The starting design is an 82-residue minibinder whose two helices, joined by a loop, lie against a helix of its target, the ATP-dependent Clp protease proteolytic subunit.

Target sequence: MFLTGEINDDVADLIVAQLFYLESVDRNKDVYLYINSPGGSVTAGLAIYDTMQYVSCDVATLCVGQAASMGAVLLAAGTSGKRLALPNARVMIHQPLGGAQGQASDMEIQVKETLRLKKRLNEILVLATRQPVEVIEKYTDRVFFLTAEEAVQYGIVHKVASHRAH

Starting binder sequence: DEEILEELERSIERLERMLANARELLKELKRNKKKGKSKDFNDDNYKKLYRFLLKIIRRLERKIERLEEELEEVREERRRRQ

Backbone model:
């Protein structure tokens, strides 16, 4: 199954439906999620993330082209040992972008939500990479680009795959 | 503006691909129900997934229709200026 382009609610709903369908066919067969995405909506991406953790199938992830922002989080959310990148893939991580407008109380609510989401995404990356939270926070503070090999070293993926295994 | 037209056309194409995928998934769901391949999948879960897919399909159809109307409006405005 493919996650391509910007992550929004429509994309998430379709991916969620696909995950539940594939589980219904064979709950013990690995699901393969191919990712080529610049990222997008954090909340839409977290719906995909939660479903990937919820289904009984292992969910293998493969980065094709790019996995950026929320796309990188979903790449890292693949089952441990089943996360790959193709040799020329680019992985990019950064903190959630956000702003707040309106009355001061409304802006405070929006900032608190952005900070909660930032913390959650960092926790996901800590779990996936086994890097200390301080390291994750340092690298997500600004835009951080990884080659496929650097994504292995950082712990986002387990392996660079140049050919399909037999 | 030509950039606006191209953006609308790309958006419609993406939604049409998603709609085709959603329709194919619904077809596969029905086929597997008939063949009994969903034996581990009770009727209640089948109905929930079926309804969810129908909701996705209907929403995508409405979005495509709205964007096609927008595209035609932009094309008509360009014709009036020529």
């Amino acid at each position: 199954m493919f996650l391509t382009g910007e992550i929004n609610d429509d994309v998430a709903d379709l991916i969620v439906a696909q995950l539940f369908y594939l589980e219904s066919v064979d709950r013990n067969k690995d699901v393969y999620l191919y990712i080529n995405s610049p990222g997008g909506s954090v909340t839409a991406g977290l719906a995909i993330y939660d479903t990937m953790q919820y289904v009984s199938c292992d969910v293998a992830t493969l980065c094709v082209g790019q996995a950026a922002s929320m796309g990188a989080v979903l790449l890292a959310a693949g089952t441990s040992g089943k996360r790959l990148a193709l040799p020329n893939a680019r992985v990019m991580i950064h903190q959630p972008l956000g702003g707040a407008q309106g009355q001061a109380s409304d802006m405070e609510i929006q900032v608190k939500e952005t900070l909660r989401l930032k913390k959650r995404l960092n926790e996901i990356l800590v779990l996936a990479t086994r890097q200390p939270v301080e390291v994750i926070e340092k690298y997500t503070d600004r835009v951080f680009f990884l080659t496929a090999e650097e994504a292995v070293q950082y712990g986002i993926v387990h392996k660079v795959a140049s050919h399909r295994a037999h | 503006d030509e950039e606006i037209l191209e953006e609308l056309e790309r958006s419609i194409e993406r939604l049409e691909r998603m709609l085709a995928n959603a329709r194919e998934l619904l077809k596969e769901l029905k086929r597997n129900k008939k063949k009994g391949k969903s034996k581990d999948f009770n009727d209640d879960n089948y109905k929930k997934l079926y309804r969810f897919l129908l909701k996705i399909i209907r929403r995508l159809e409405r979005k495509i229709e709205r964007l096609e109307e927008e595209l035609e409006e932009v094309r008509e405005e360009r014709r009036r200026r020529q």

The binder meets the acidic Asp10 and Asp13 at one end of the target helix, Ala17 in the middle, and the aromatic Phe20 and Tyr21 farther along. All structures and binding outcomes here are computed predictions, with no laboratory measurement behind them. Every replacement is made in the binder, on the running best, which at first is the starting design.

## Mutant 1: Arg14Gln/Asp40Tyr

Arg14, in the first helix, hydrogen-bonds to the backbone of target Thr4 and Glu6 and lies against Gly5 and Glu6. Asp40, in the loop, has no lasting partner. The mutant scores below the starting design. Neither new residue holds a contact, and binder Asn32 stops packing on target Tyr21. Glutamine is shorter than arginine and uncharged, so it probably cannot reach the same backbone groups, although the replacements are not tested separately here.

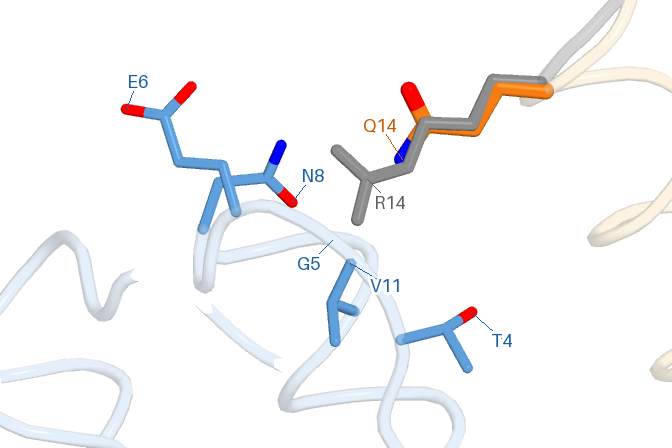
Arg14Gln near target Thr4, Gly5 and Glu6, with the old side chain gray, the new one orange and target residues blue. The close-ups each come from a single predicted structure, whose polar contacts are dashed; only those that persist from model to model count as bonds in the text.

## Mutant 2: Glu28Ile

Glu28, in the first helix, rests on target Tyr21. With isoleucine there, the design is expected to be a much weaker binder. Ile28 still touches the ring, binder Asn32 loses its packing there, and binder Phe52 gains target Val16. These small shifts hardly explain the loss; a side chain that branches close to the backbone may fit poorly here.

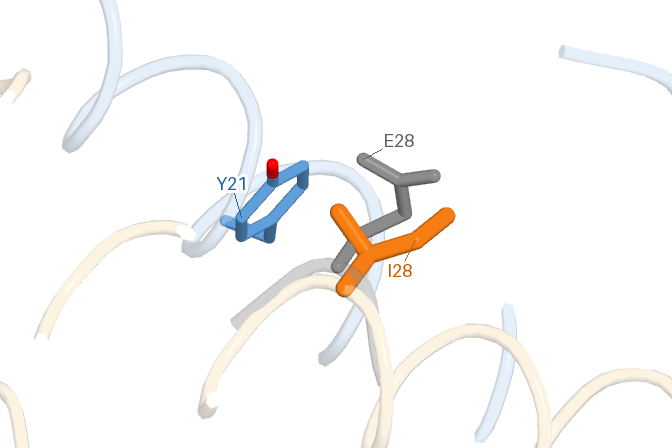
Glu28Ile beside target Tyr21.

## Mutant 3: Glu28Ala/Asp40Tyr

This pair trims Glu28, the neighbor of target Tyr21, and puts a ring on the unengaged Asp40. It scores about level with the starting design, which is retained. Ala28 still touches Tyr21, while Tyr40 reaches target Glu23 and Arg27. Unless the two effects cancel, the glutamate's charge appears dispensable.

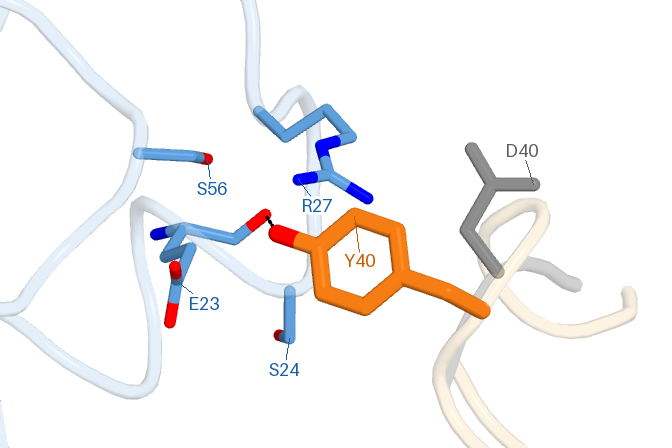
Asp40Tyr near target Glu23, Ser24 and Arg27.

## Mutant 4: Leu49Tyr

Leu49, in the second helix, nestles among target Ala17, Phe20 and Tyr21. The tyrosine mutant falls far below the running best, and the complex can no longer be placed with confidence. A rigid ring with a polar tip probably cannot fit the nonpolar space that leucine fills.

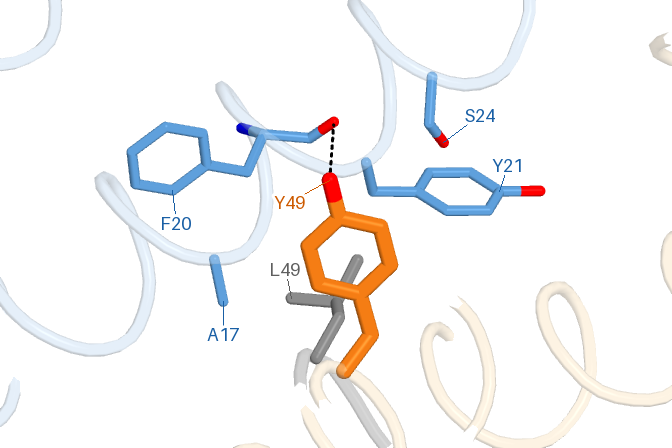
Leu49Tyr among target Ala17, Phe20, Tyr21 and Ser24.

## Mutant 5: Lys63Leu

Lys63, in the second helix, lies against target Asp10 and forms a salt bridge with it. Leucine makes this a much weaker binder by prediction, with no reliable bound arrangement. A hydrocarbon side chain cannot pair with a carboxylate, so the lost positive charge is the likely cause.

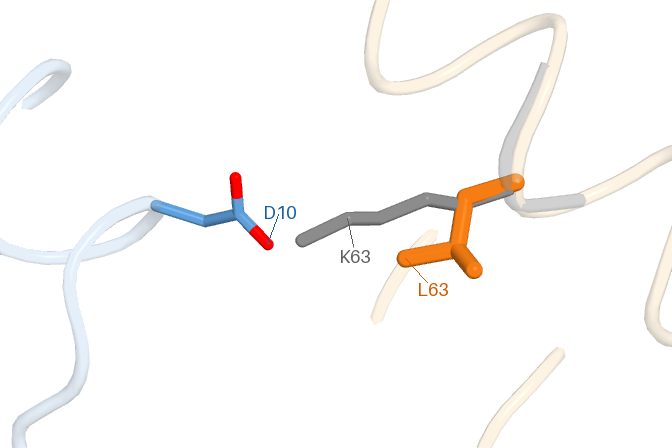
Lys63Leu by target Asp10, with the mutant laid onto the earlier design's pose.

## Mutant 6: Lys47Arg/Leu60Tyr

Both sites are in the second helix, where Lys47 makes no regular target contact and Leu60 leans on target Asp10. The mutant is expected to be a stronger binder and becomes the running best. Tyr60 keeps the packing and adds a hydrogen bond to the Asp10 backbone. Binder Met18 and Asn21 now reach target Leu14, though binder Asn32 no longer packs on target Tyr21. Since Arg47 stays unengaged, tyrosine is the more plausible source of the gain, but the pair shares the credit.

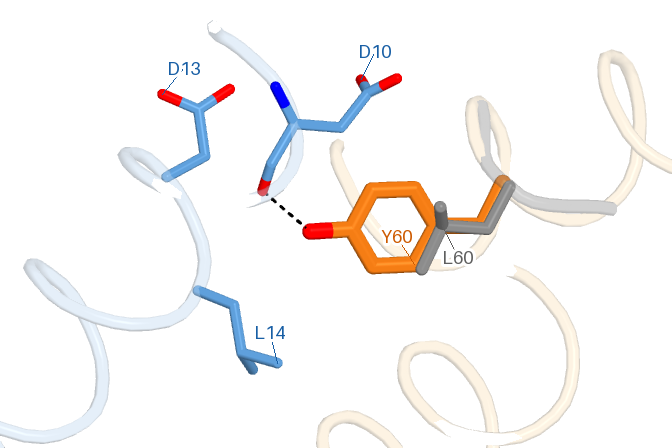
Leu60Tyr near target Asp10, Asp13 and Leu14.

## Mutant 7: Leu49Val

Valine shortens the side chain that sits among target Ala17, Phe20 and Tyr21. The mutant scores far below the running best. Val49 only grazes Phe20 and lets go of the others. Taken with the tyrosine result, this suggests that the site needs leucine's particular reach and shape.

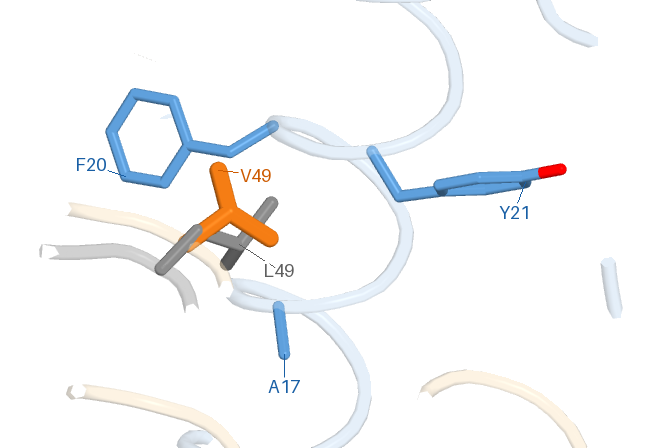
Leu49Val facing target Ala17, Phe20 and Tyr21.

## Mutant 8: Arg14Met/Phe52Val

Arg14 bonds to the backbone of target Thr4 and Glu6, while Phe52, in the second helix, covers target Asp13 and Ala17. Predicted binding is much weaker. Met14 merely brushes target Thr4, Glu6 and Val11, and Val52 keeps no contact. Binder Asn21 also leaves target Leu14, and binder Leu53 leaves Ala17. Methionine lacks arginine's hydrogen-bond donors and valine lacks the ring's breadth, so either could be responsible.

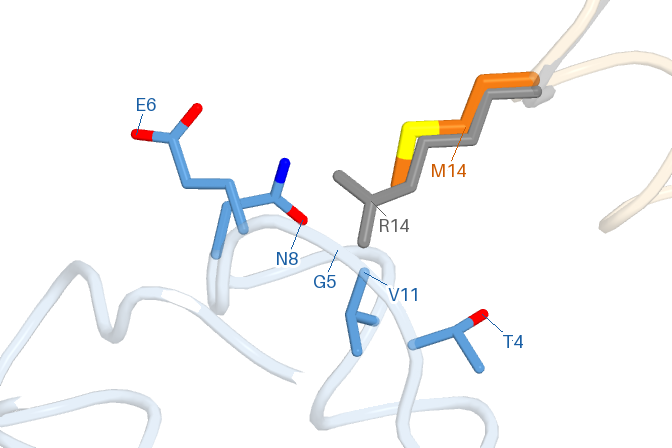
Arg14Met near target Thr4, Glu6 and Val11.

## Mutant 9: Leu29Lys/Leu49Ile

Leu29, in the first helix, touches target Tyr21, as does Leu49, which also meets Ala17 and Phe20. This mutant lands far below the running best, and its position on the target is uncertain. Lysine brings charge to a nonpolar contact, and isoleucine moves leucine's branch nearer the backbone. Either change, or both, may spoil the fit around Tyr21.

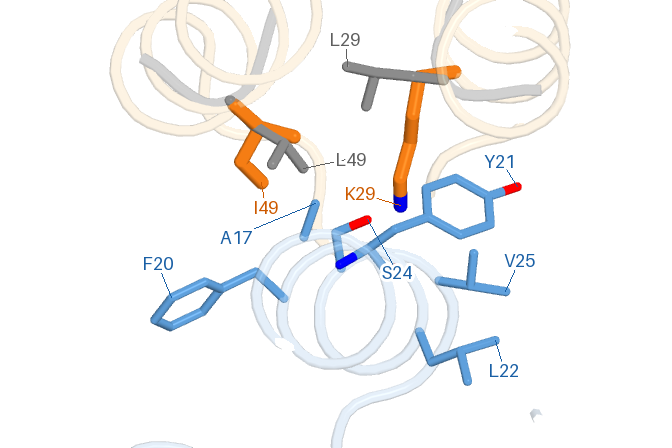
Leu29Lys/Leu49Ile near target Ala17, Phe20 and Tyr21, laid onto the earlier design's pose.

## Mutant 10: Ile56Lys/Arg59Asp

In the second helix, Ile56 lies against target Asp13, and Arg59 forms salt bridges with target Asp10 and Asp13. A much weaker binder is expected, and no dependable complex emerges. Asp59 would set negative charge against an acidic patch, which Lys56 apparently cannot offset and may worsen by disturbing the packing.

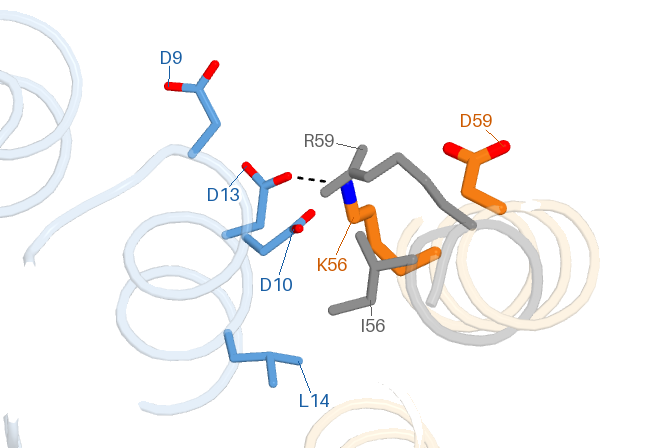
Ile56Lys/Arg59Asp opposite target Asp10 and Asp13.

## Mutant 11: Ala22Glu/Lys37His

Ala22, in the first helix, just grazes target Leu14, and Lys37, in the loop, has no persistent partner. The mutant scores far below the running best, without a trustworthy placement. The old contacts offer little explanation. Glutamate may bring bulk and charge into a tight nonpolar space, but an effect of histidine cannot be excluded.

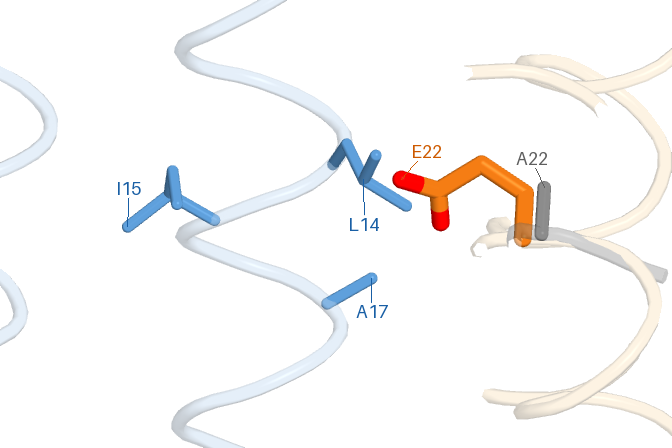
Ala22Glu near target Leu14, Ile15 and Ala17, laid onto the earlier design's pose.

## Mutant 12: Tyr60Asn

Tyr60 packs against target Asp10 and hydrogen-bonds to its backbone. Asparagine is expected to give a much weaker binder. Asn60 scarcely reaches Asp10, and binder Arg14 loses its backbone bonds to target Thr4 and Glu6 and its contact with Gly5. Because leucine and tyrosine both pack here, bulk seems necessary to steady this end of the interface.

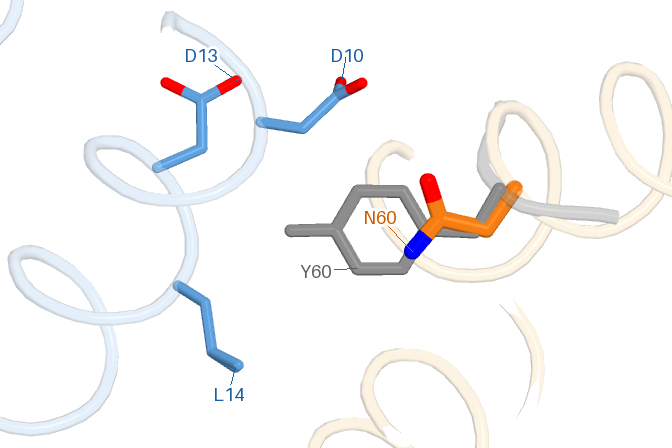
Tyr60Asn near target Asp10, Asp13 and Leu14.

## Mutant 13: Ser38Leu

Ser38 lies in the loop, with no settled contact on the target. The leucine mutant scores above the running best and takes its place. Leu38 rests on target Ser24, and binder Lys39 gains a backbone-to-backbone hydrogen bond with the same residue. The larger side chain probably helps seat the loop against the end of the target helix.

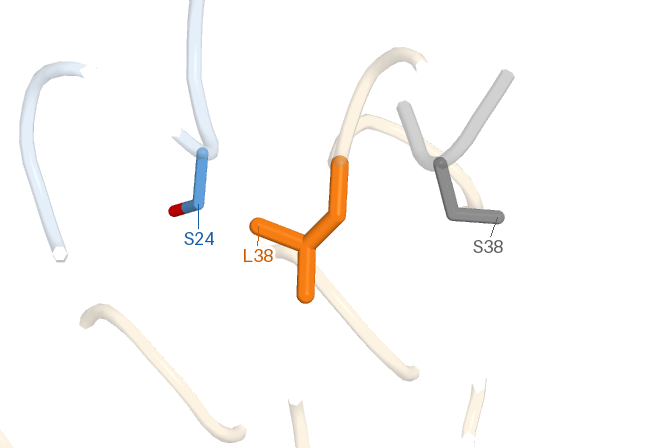
Ser38Leu beside target Ser24.

## Mutant 14: Asp40Tyr

In the new running best, Asp40 touches target Arg27 and forms a salt bridge with it. Tyrosine leaves predicted binding about unchanged and is not kept. Tyr40 spreads over target Ser24, Val25, Asp26 and Arg27, bonding backbone to backbone with Ser24, and binder Phe41 gains target Phe20. However, the salt bridge is gone, binder Leu38 leaves Ser24, and binder Asn21 leaves target Leu14. Gains and losses seem to balance.

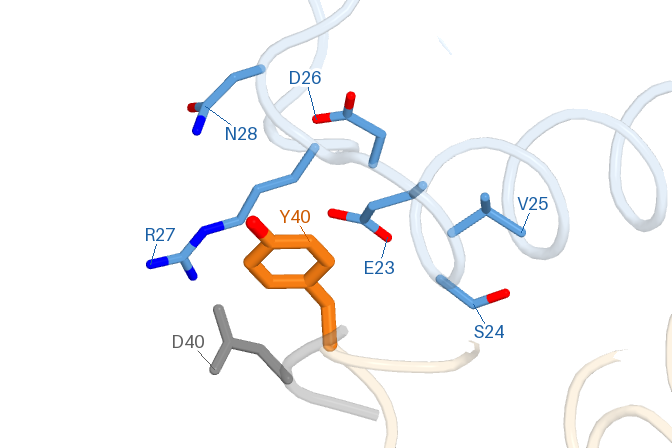
Asp40Tyr alongside target Ser24, Val25, Asp26 and Arg27.

## Mutant 15: Lys39Val

Lys39 hydrogen-bonds through its backbone to the backbone of target Ser24. The valine mutant scores about the same, so lysine stays. Val39 keeps the bond, though binder Asp40 stops packing on target Arg27. A main-chain interaction plausibly depends little on the side chain attached.

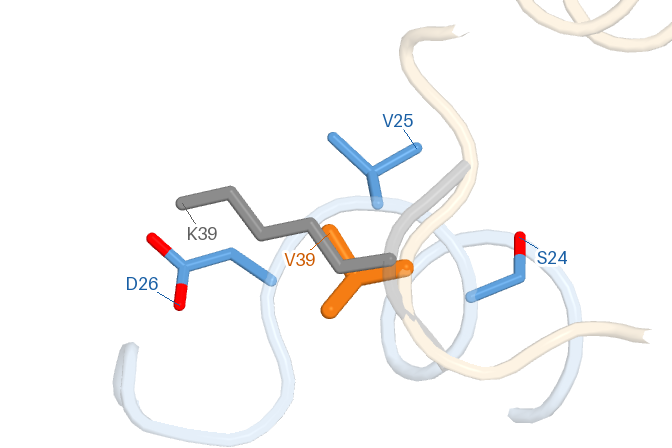
Lys39Val near target Ser24, Val25 and Asp26.

## Mutant 16: Ile56Leu

Ile56, which rests on target Asp13, is exchanged for its isomer. Expected binding is essentially equal, and the running best stands. Leu56 touches target Leu14 as well as Asp13, with no evident benefit. This site seems to accept either branching pattern.

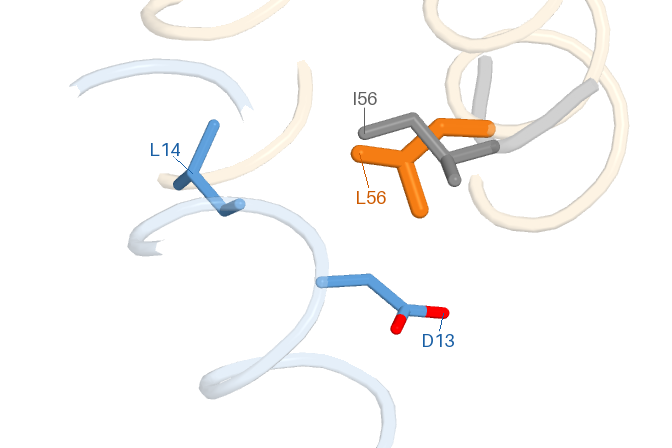
Ile56Leu against target Asp13 and Leu14.

## Mutant 17: Asn21Glu/Asp40Tyr

Asn21, in the first helix, touches target Leu14, and Asp40 pairs with target Arg27. The mutant scores on a par with the running best and is not carried forward. Glu21 keeps Leu14 and adds a hydrogen bond to target Gln18. Tyr40 lies on target Ser24, Asp26 and Arg27 and bonds to the Ser24 backbone; binder Phe41 again gains Phe20 as Leu38 leaves Ser24. Since Asp40Tyr alone changes the outcome little, the glutamate's new bond appears to add little too.

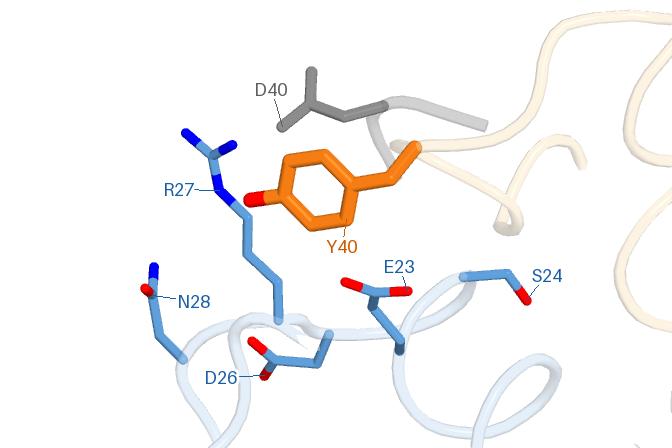
Asp40Tyr near target Ser24, Asp26 and Arg27.

## Mutant 18: Leu49Phe/Leu53Arg

These second-helix leucines both touch target Ala17, and Leu49 also meets Phe20 and Tyr21. The mutant is expected to be a much weaker binder, and its bound position cannot be determined reliably. Phenylalanine may crowd the site, as tyrosine seems to, while arginine would bring a long, charged side chain against alanine. Their effects cannot be separated.

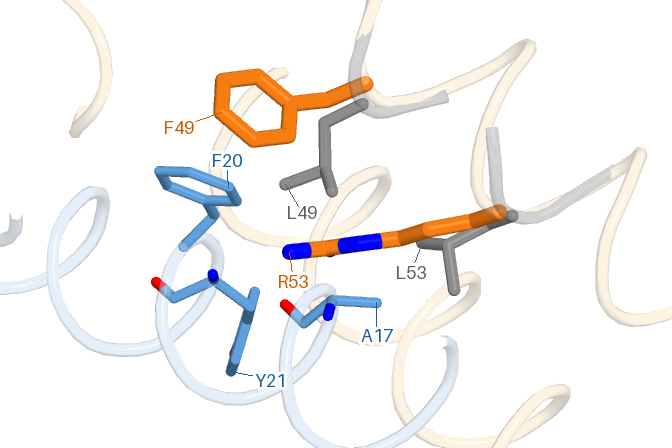
Leu49Phe/Leu53Arg facing target Ala17, Phe20 and Tyr21, laid onto the earlier design's pose.

## What the predictions favor

The best design overall is mutant 13, which carries Ser38Leu/Lys47Arg/Leu60Tyr. It scores above the starting design, and its interface is modelled with confidence.

Final binder sequence: DEEILEELERSIERLERMLANARELLKELKRNKKKGKLKDFNDDNYRKLYRFLLKIIRRYERKIERLEEELEEVREERRRRQ

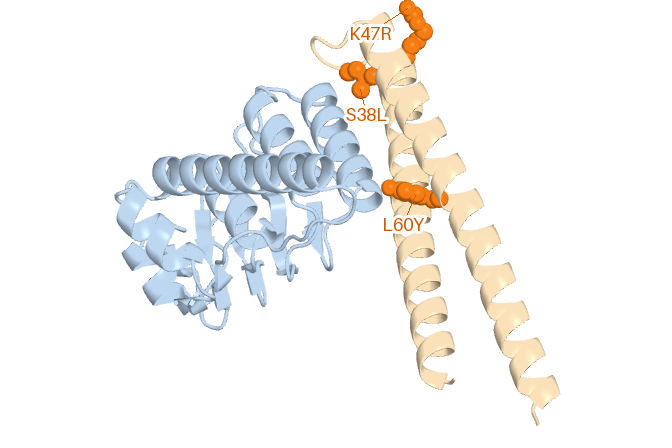
The final complex, with the target pale blue, the binder pale orange and side chains that differ from the start as orange spheres.

At the acidic end of the target helix, the predictions favor positive charge: binder Lys63 against target Asp10 and, on less direct evidence, Arg59 against Asp10 and Asp13. Position 60 needs a large side chain, and the best design has a tyrosine that also bonds to the Asp10 backbone. Arginine is favored at 14, where it reaches the backbone of target Thr4 and Glu6.

The patch formed by target Ala17, Phe20 and Tyr21 calls for closely fitted nonpolar residues, above all leucine at binder position 49. Binder Leu25, Leu29, Phe52 and Leu53 complete this surface, though none is tested alone. In the loop, leucine at 38 helps engage target Ser24, while positions 39 and 40 tolerate the alternatives tried, as position 56 tolerates leucine.

The changes to avoid are reshaping Leu49, shrinking Tyr60, removing positive charge near the target's aspartates and placing isoleucine at 28. New charges at binder positions 22, 29, 53 and 56 are also suspect, although each appears only in a double mutant. Extra contacts alone do not ensure stronger predicted binding, particularly when they displace existing ones.